# Designing a minibinder against acyl carrier protein

The target is acyl carrier protein from Pseudomonadota.

Target sequence: MQRESIVKVVGAVIGKVVSRDIGDASENTALFDDINLDSTSILEVLLGLEDEFRIEIDPDDLDMDSFRTIGSLADYVEARRPLSLGGE

Starting binder sequence: PSRRERIKERLLAPARRFLERIRNGEGPPLREALEAHSAMVRILEENPDDVDDDLLDEVFADISELVAAAIARRSPYARSAKRLIQFLWALLRQ

Backbone model:
């Protein structure tokens, strides 16, 4: 899956949690400072990422710096997504 | 027990329950962290005049001792609990 697609899905998960369109968001958009996520909402976003990307977030990997921006969330997901092993 | 001590124990209860459930393999760790965090936030919101940074520091210190004891006993969940507690703490300070 291309990084651009990962960023788009991350944004959609965030939009669903906050119940609003964040269409101007970029990879540099800060989750707390720019989107105004509260701390409970960030946990809901992480749960949504588990569901959308079919990953399990490893508690040993939790670090606030990894969850600061849309870009850092995309980095986290990209590193942990199963490789596509399609019929090829 | 003083009002401060009662509120401190109310804040510790979700953390103790979280650690117990993680140790017993009950529920996904991130879902359990969300439930514990939400309970702590609710207590803070219900008691805005009774919780200060010193009380929060005391709560974190007590939770950290619980995690340290689990590490000393080589509990298989101690490192995961440590990371989740640190993450919850960082979120509470946001």
């Amino acid at each position: 899956m291309q990084r651009e697609s990962i960023v788009k899905v991350v944004g959609a998960v965030i939009g669903k949690v906050v119940s609003r369109d964040i269409g101007d968001a970029s990879e540099n958009t800060a989750l707390f400072d720019d989107i105004n996520l509260d701390s409970t909402s960030i946990l809901e976003v992480l749960l949504g990422l588990e569901d959308e990307f079919r990953i399990e977030i490893d508690p040993d990997d939790l670090d606030m710096d990894s969850f600061r921006t849309i870009g850092s969330l995309a980095d986290y997901v990209e590193a942990r997504r199963p490789l596509s092993l399609g019929g090829e | 027990p003083s009002r401060r001590e009662r509120i401190k124990e109310r804040l510790l209860a979700p953390a103790r329950r979280f650690l117990e459930r993680i140790r017993n393999g009950e529920g996904p760790p991130l879902r359990e962290a969300l439930e514990a965090h939400s309970a702590m936030v609710r207590i803070l919101e219900e008691n805005p005049d009774d919780v200060d940074d010193d009380l929060l520091d005391e709560v974190f210190a007590d939770i950290s001792e619980l995690v340290a004891a689990a590490i000393a006993r080589r509990s298989p969940y101690a490192r995961s609990a440590k990371r989740l507690i640190q993450f919850l703490w960082a979120l509470l300070r946001q």

All structures and binding effects here are computed predictions, not measurements.

## Round 1: leucine 34 to valine, serine 80 to isoleucine, phenylalanine 87 to histidine

I'd call these binder substitutions a heavy loser for predicted binding. Originally, Leu34 lies against target Leu43, Glu44 and Leu47, Ser80 hydrogen-bonds to target Asp60, and Phe87 sits among target Leu43, Leu46, Leu62, Met64 and Phe67. The variant has no reliable pose. Histidine may be too polar for that greasy patch, though the effects cannot be separated. The starting design remains the baseline.

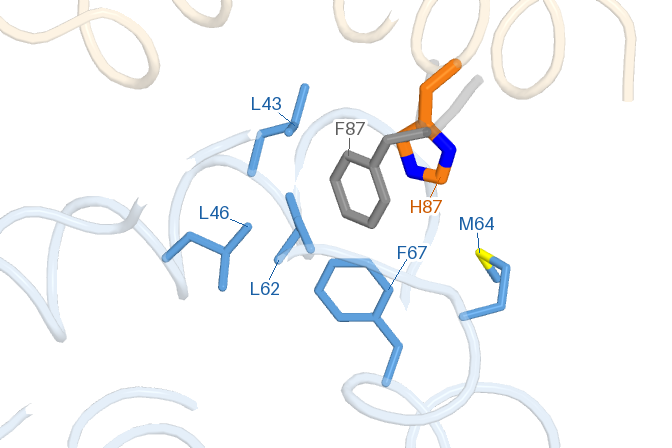
Phenylalanine 87 to histidine near target Leu43, Leu46, Leu62, Met64 and Phe67, with old side chain gray, new orange and target blue. Dashes in these pictures mark polar contacts in a single prediction; the text goes by what most predictions agree on, which may be fewer bonds.

## Round 2: leucine 34 to histidine, histidine 37 to alanine, arginine 79 to aspartate

In summary, this is a predicted setback, with no dependable pose. Alanine cannot keep His37's hydrogen bond to target Ser39, His34 brings polarity beside the target's leucines, and Asp79 may repel target Asp60, which arginine touched. The baseline stays.

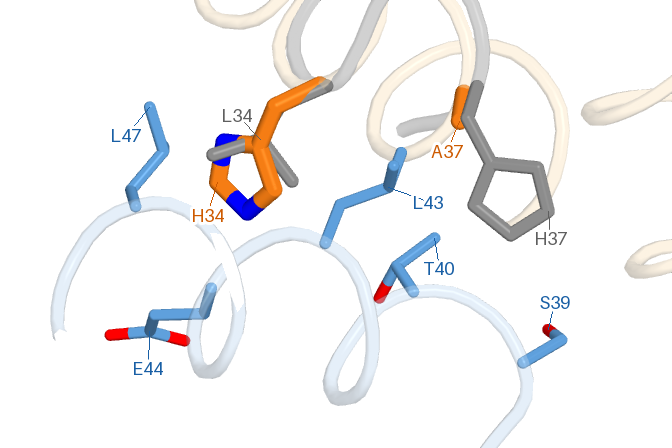
Leucine 34 to histidine and histidine 37 to alanine near target Ser39, Leu43 and Leu47.

## Round 3: leucine 34 to tyrosine, histidine 37 to aspartate

With this pair, modelled binding would probably be improved. On binder helix 2, Tyr34 keeps leucine's contacts and also reaches target Thr40. Asp37 retains the hydrogen bond to target Ser39 and adds bonds to Thr40's side chain and backbone. These residues begin a target helix, where exposed backbone amides generally suit a carboxylate. Both substitutions enter the baseline and share the credit.

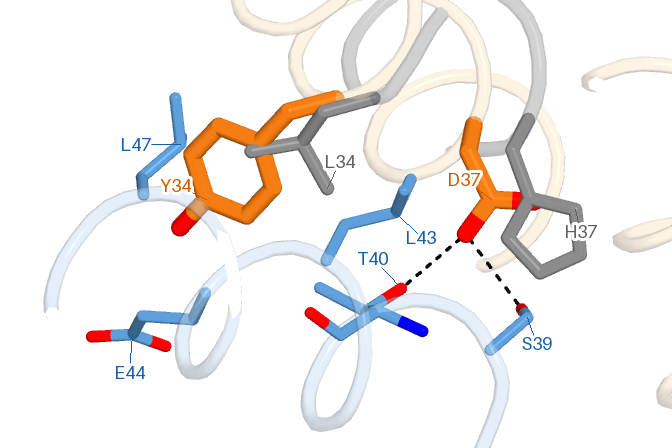
Leucine 34 to tyrosine and histidine 37 to aspartate near target Ser39, Thr40 and Leu43.

## Round 4: arginine 31 to glutamate, leucine 84 to tryptophan, leucine 91 to methionine

Predicted binding after these substitutions is much weaker, and the pose is uncertain. In the baseline, which stays, Arg31 touches target Leu47, Leu84 meets target Pro59 and Leu62, and Leu91 meets target Phe32, Ser39, Ile42 and Met64. Tryptophan may be too bulky, and glutamate may suit this acidic target poorly.

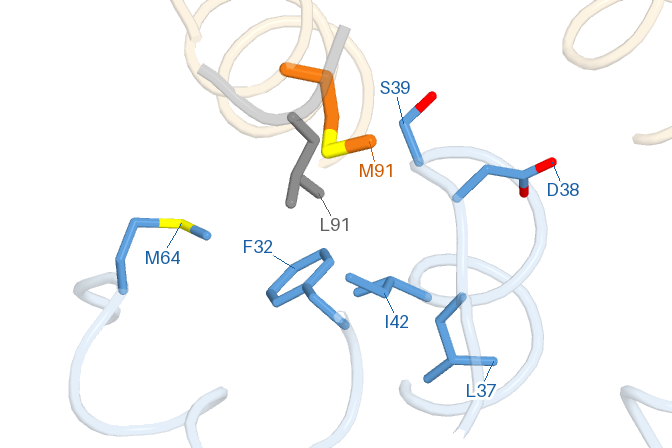
Leucine 91 to methionine near target Phe32, Ile42 and Met64.

## Round 5: serine 64 to methionine, isoleucine 71 to glutamate

This pair earns the annotation affinity-enhancing, as a prediction. Both positions lie on binder helix 3, without lasting target contact before or after, and binder Gln94 loses its contact with target Phe32. The contacts do not explain the gain. Both substitutions carry forward.

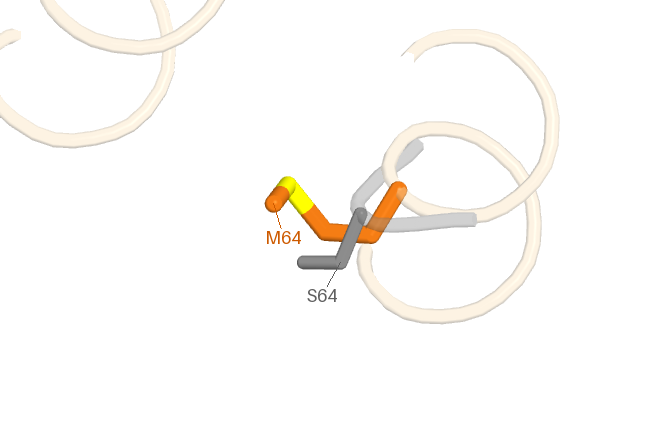
Serine 64 to methionine, with no target residue close enough to draw.

## Round 6: leucine 30 to glutamine, arginine 83 to alanine, leucine 88 to valine

I'd call this set a big loser for computed binding. Beforehand, Leu30 rests on target Leu47, Arg83 on target Asp60, and Leu88 on target Ser39 and Leu43. No convincing pose remains, perhaps because hydrophobic cover and a complementary charge go together. The baseline holds.

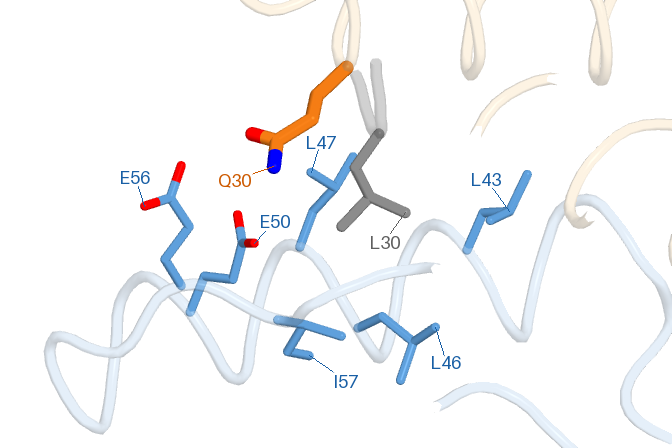
Leucine 30 to glutamine, overlaid on the earlier pose, near target Leu46, Leu47 and Glu50.

## Round 7: aspartate 37 to alanine, serine 80 to isoleucine

The summary here is a large predicted setback. Ala37 loses the hydrogen bonds to target Ser39 and Thr40 and only grazes Thr40 and Leu43. Ile80 touches target Pro59 as serine did, while binder Leu91 gains contact with target Ile42. The lost bonds are the likelier cause, although neither substitution is isolated. Neither is kept.

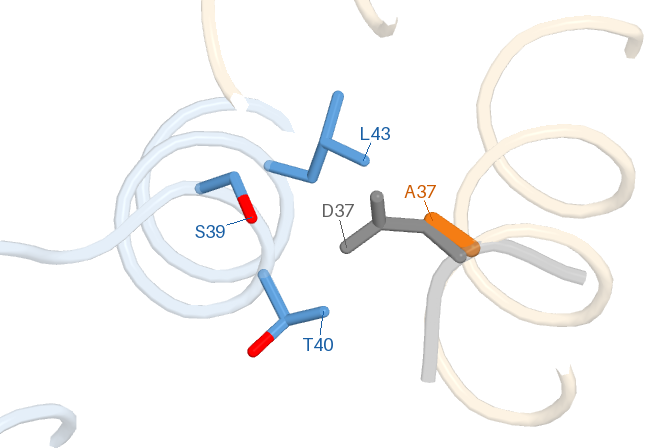
Aspartate 37 to alanine near target Ser39, Thr40 and Leu43.

## Round 8: leucine 11 to proline, tyrosine 34 to histidine, arginine 79 to aspartate

With these substitutions, modelled binding would probably be badly compromised, and the pose is unresolved. Leu11 has no steady target contact, but proline could disrupt binder helix 1. Histidine offers less surface than tyrosine to target Leu43 and Leu47, and Asp79 puts like charge near target Asp60, which arginine only brushed. The baseline stands.

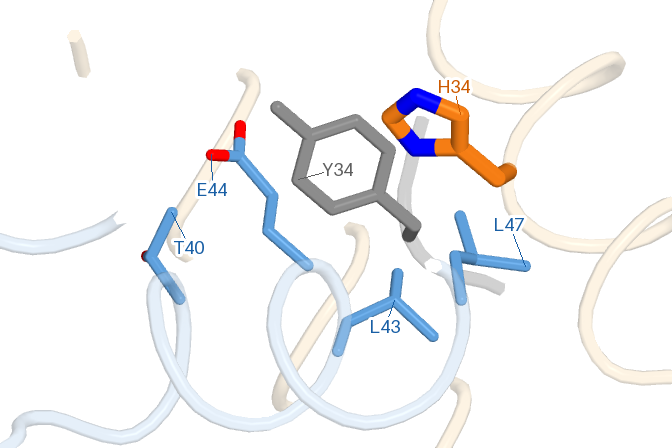
Tyrosine 34 to histidine near target Thr40, Leu43, Glu44 and Leu47.

## Round 9: arginine 31 to glutamine, arginine 79 to glutamate, arginine 83 to tyrosine

Binding after this set is predicted to be far weaker, without a trustworthy pose. Arg31 had touched target Leu47, and Arg83 and, faintly, Arg79 had touched target Asp60. Removing these positive charges while adding a negative one plausibly hurts against an acidic surface. The arginines stay.

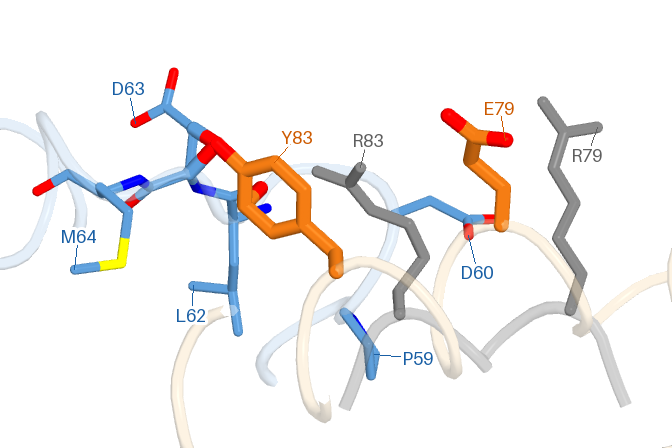
Arginine 83 to tyrosine and arginine 79 to glutamate near target Pro59, Asp60 and Asp63.

## Round 10: arginine 21 to alanine, asparagine 24 to arginine, leucine 92 to isoleucine

The predicted annotation for this trio is affinity-enhancing. Positions 21 and 24 on binder helix 1 make no steady target contact either way, and Ile92 on helix 4 newly skims target Ser39. So faint a contact hardly explains the result. All three join the baseline.

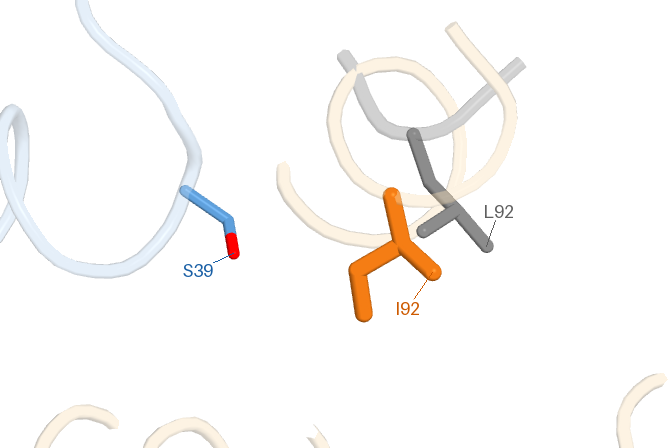
Leucine 92 to isoleucine near target Ser39.

## Round 11: alanine 33 to valine, phenylalanine 87 to tyrosine

I'd call this pair a severe loser for predicted binding. In the baseline, Ala33 grazes target Leu43, and Phe87 nestles against target Ile42 and Met64. The variant finds no reliable pose and is dropped. Tyrosine's hydroxyl may be costly to bury, or branched valine may strain binder helix 2.

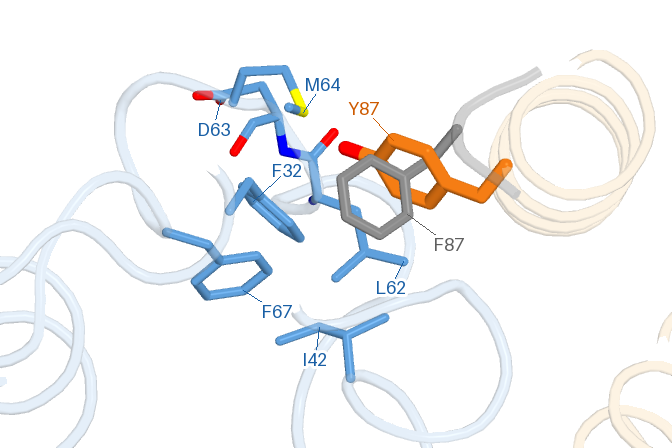
Alanine 33 to valine's companion substitution, phenylalanine 87 to tyrosine, overlaid on the earlier pose near target Ile42, Met64 and Phe67.

## Round 12: phenylalanine 87 to arginine, leucine 91 to isoleucine

In summary, this is a major predicted setback, with an uncertain pose. Arginine would put charge where Phe87 meets target Ile42 and Met64, and isoleucine reshapes the side chain facing target Phe32 and Ser39. As with histidine and tyrosine, polarity at 87 is a suspect, though never tested alone. The baseline is unchanged.

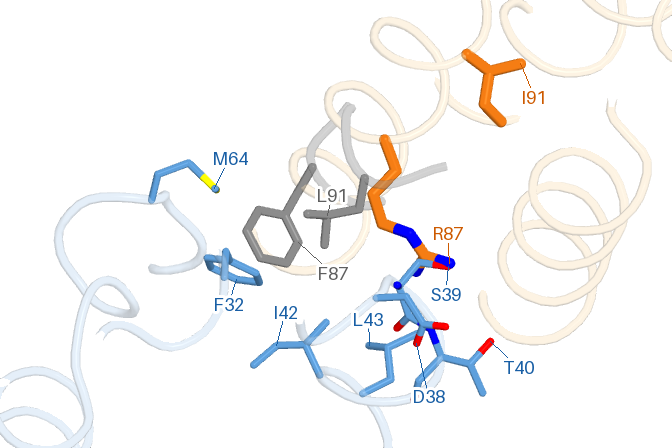
Phenylalanine 87 to arginine and leucine 91 to isoleucine, overlaid on the earlier pose, near target Phe32, Ile42 and Met64.

## Round 13: serine 38 to leucine, tyrosine 77 to arginine, lysine 82 to arginine

With these substitutions, computed binding would probably be improved. Leu38 only brushes target Thr40, as serine did, and positions 77 and 82 remain without steady contact. Elsewhere, binder Leu30 reaches target Glu50, Asp37 settles against target Thr40, and Arg83 hydrogen-bonds to target Asp60's backbone. Binder Tyr34 and Leu88 lose touch with target Thr40 and Leu43, respectively. The benefit may be indirect, perhaps helped by added positive charge. All three carry forward.

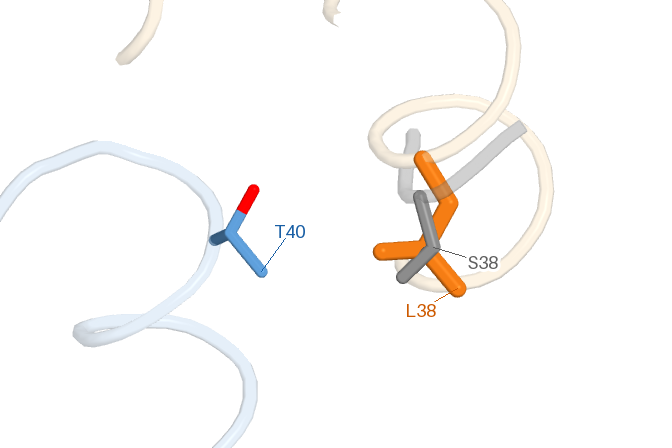
Serine 38 to leucine near target Thr40.

## Round 14: alanine 33 to glycine, tyrosine 34 to phenylalanine

Predicted binding after this pair is much weaker. Phe34 keeps target Leu43 and Leu47 and touches Thr40, but lacks the hydroxyl with which Tyr34 now hydrogen-bonds to target Glu44. Binder Asp37, Arg83 and Leu84 also lose contacts. The hydroxyl may matter, but Gly33, still grazing target Leu43, could instead loosen the binder's helix. The baseline stays.

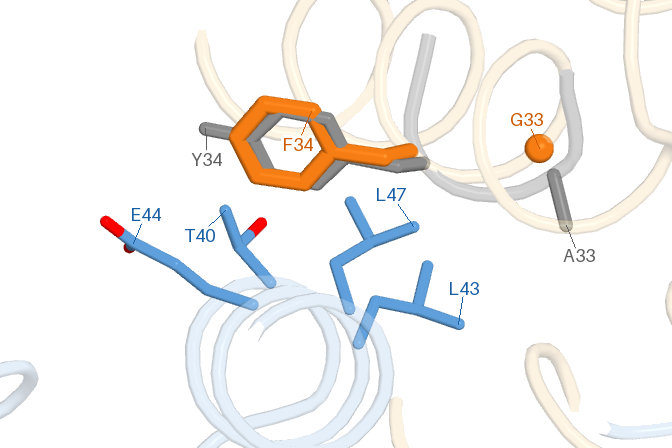
Tyrosine 34 to phenylalanine and alanine 33 to glycine near target Leu43, Glu44 and Leu47.

## Round 15: proline 29 to alanine, tyrosine 34 to aspartate, leucine 88 to phenylalanine

The predicted annotation is strongly affinity-reducing, and no dependable pose emerges. Pro29 had rested on target Pro59, while Leu88 only skimmed target Leu43. Asp34 gives up the ring covering target Leu43 and Leu47 and may repel Glu44. None is retained.

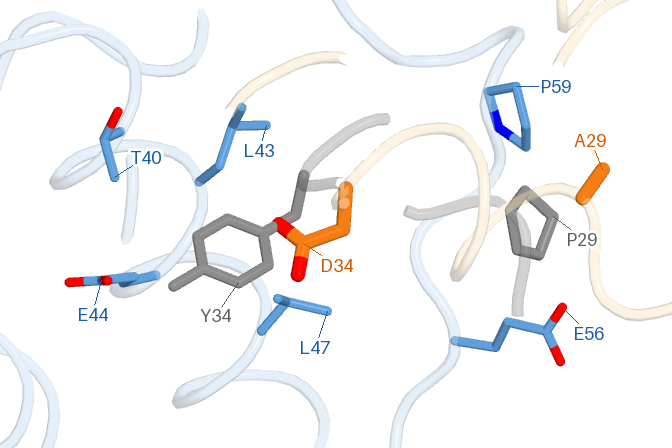
Tyrosine 34 to aspartate and proline 29 to alanine, overlaid on the earlier pose, near target Glu44, Leu47 and Pro59.

## Round 16: tyrosine 34 to methionine, aspartate 37 to methionine, glutamine 94 to valine

I'd call these a heavy loser for modelled binding, with the pose in doubt. The old side chains hydrogen-bond to the target: Tyr34 to Glu44, Asp37 to Ser39 and Thr40, and terminal Gln94 to Leu37's backbone. Their nonpolar replacements probably cannot sustain that network. The baseline holds.

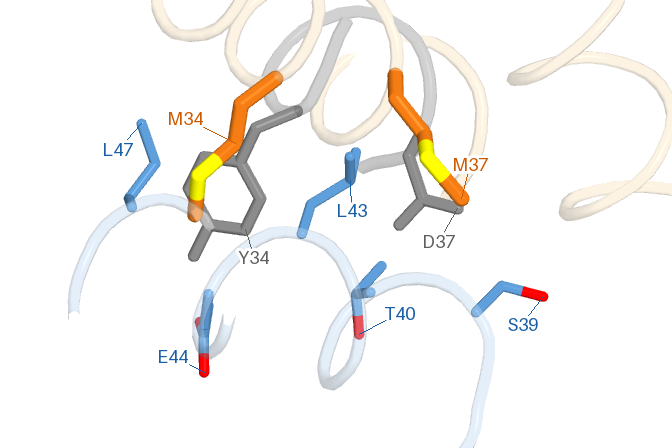
Tyrosine 34 to methionine and aspartate 37 to methionine near target Ser39, Thr40 and Glu44.

## Round 17: aspartate 49 to glutamate, alanine 69 to glutamate

The summary for this pair is a roughly neutral predicted change. Neither position, in a binder loop and helix 3 respectively, steadily touches the target before or after. Gains elsewhere, including binder Ser80's hydrogen bond to target Asp60, may offset losses such as binder Phe87's contact with target Leu46. Neither substitution is kept.

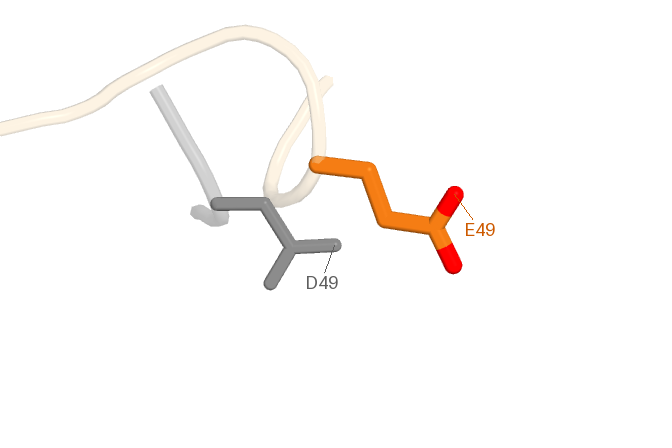
Aspartate 49 to glutamate, with no target residue close enough to draw.

## What this target wants from a binder

The best design combines rounds 3, 5, 10 and 13. Its predicted binding is far better than the starting design's, with a confidently modelled interface.

Final binder sequence: PSRRERIKERLLAPARRFLEAIRRGEGPPLREAYEADLAMVRILEENPDDVDDDLLDEVFADIMELVAAAEARRSPRARSARRLIQFLWALIRQ

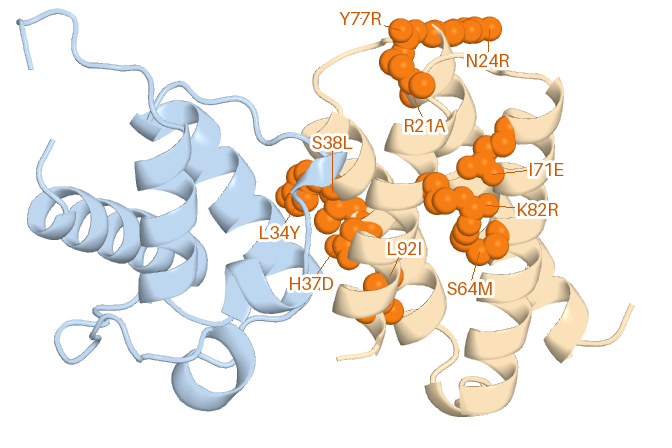
The final complex, target pale blue and binder pale orange, with side chains that differ from the start as orange spheres.

Binder helices 2 and 4 carry the interface. Because substitutions came in groups, each preference below is an inference.

On helix 2, the predictions favor a hydrophobic Leu30 against target Leu46 and Leu47, and tyrosine at 34, covering target Leu43 and Leu47 while bonding to Glu44. At 37 they favor aspartate, accepting hydrogen bonds from target Ser39 and Thr40.

On helix 4, they favor nonpolar Leu84, Phe87 and Leu91 over the target patch that includes Phe32, Ile42, Leu62, Met64 and Phe67. They also favor positive side chains near target Asp60, where Arg79 forms a salt bridge and Arg83 bonds to the backbone.

The predictions argue against polar groups at 87, nonpolar residues at 37, replacing Tyr34, acids at 31 or 79, and proline or glycine within the helices.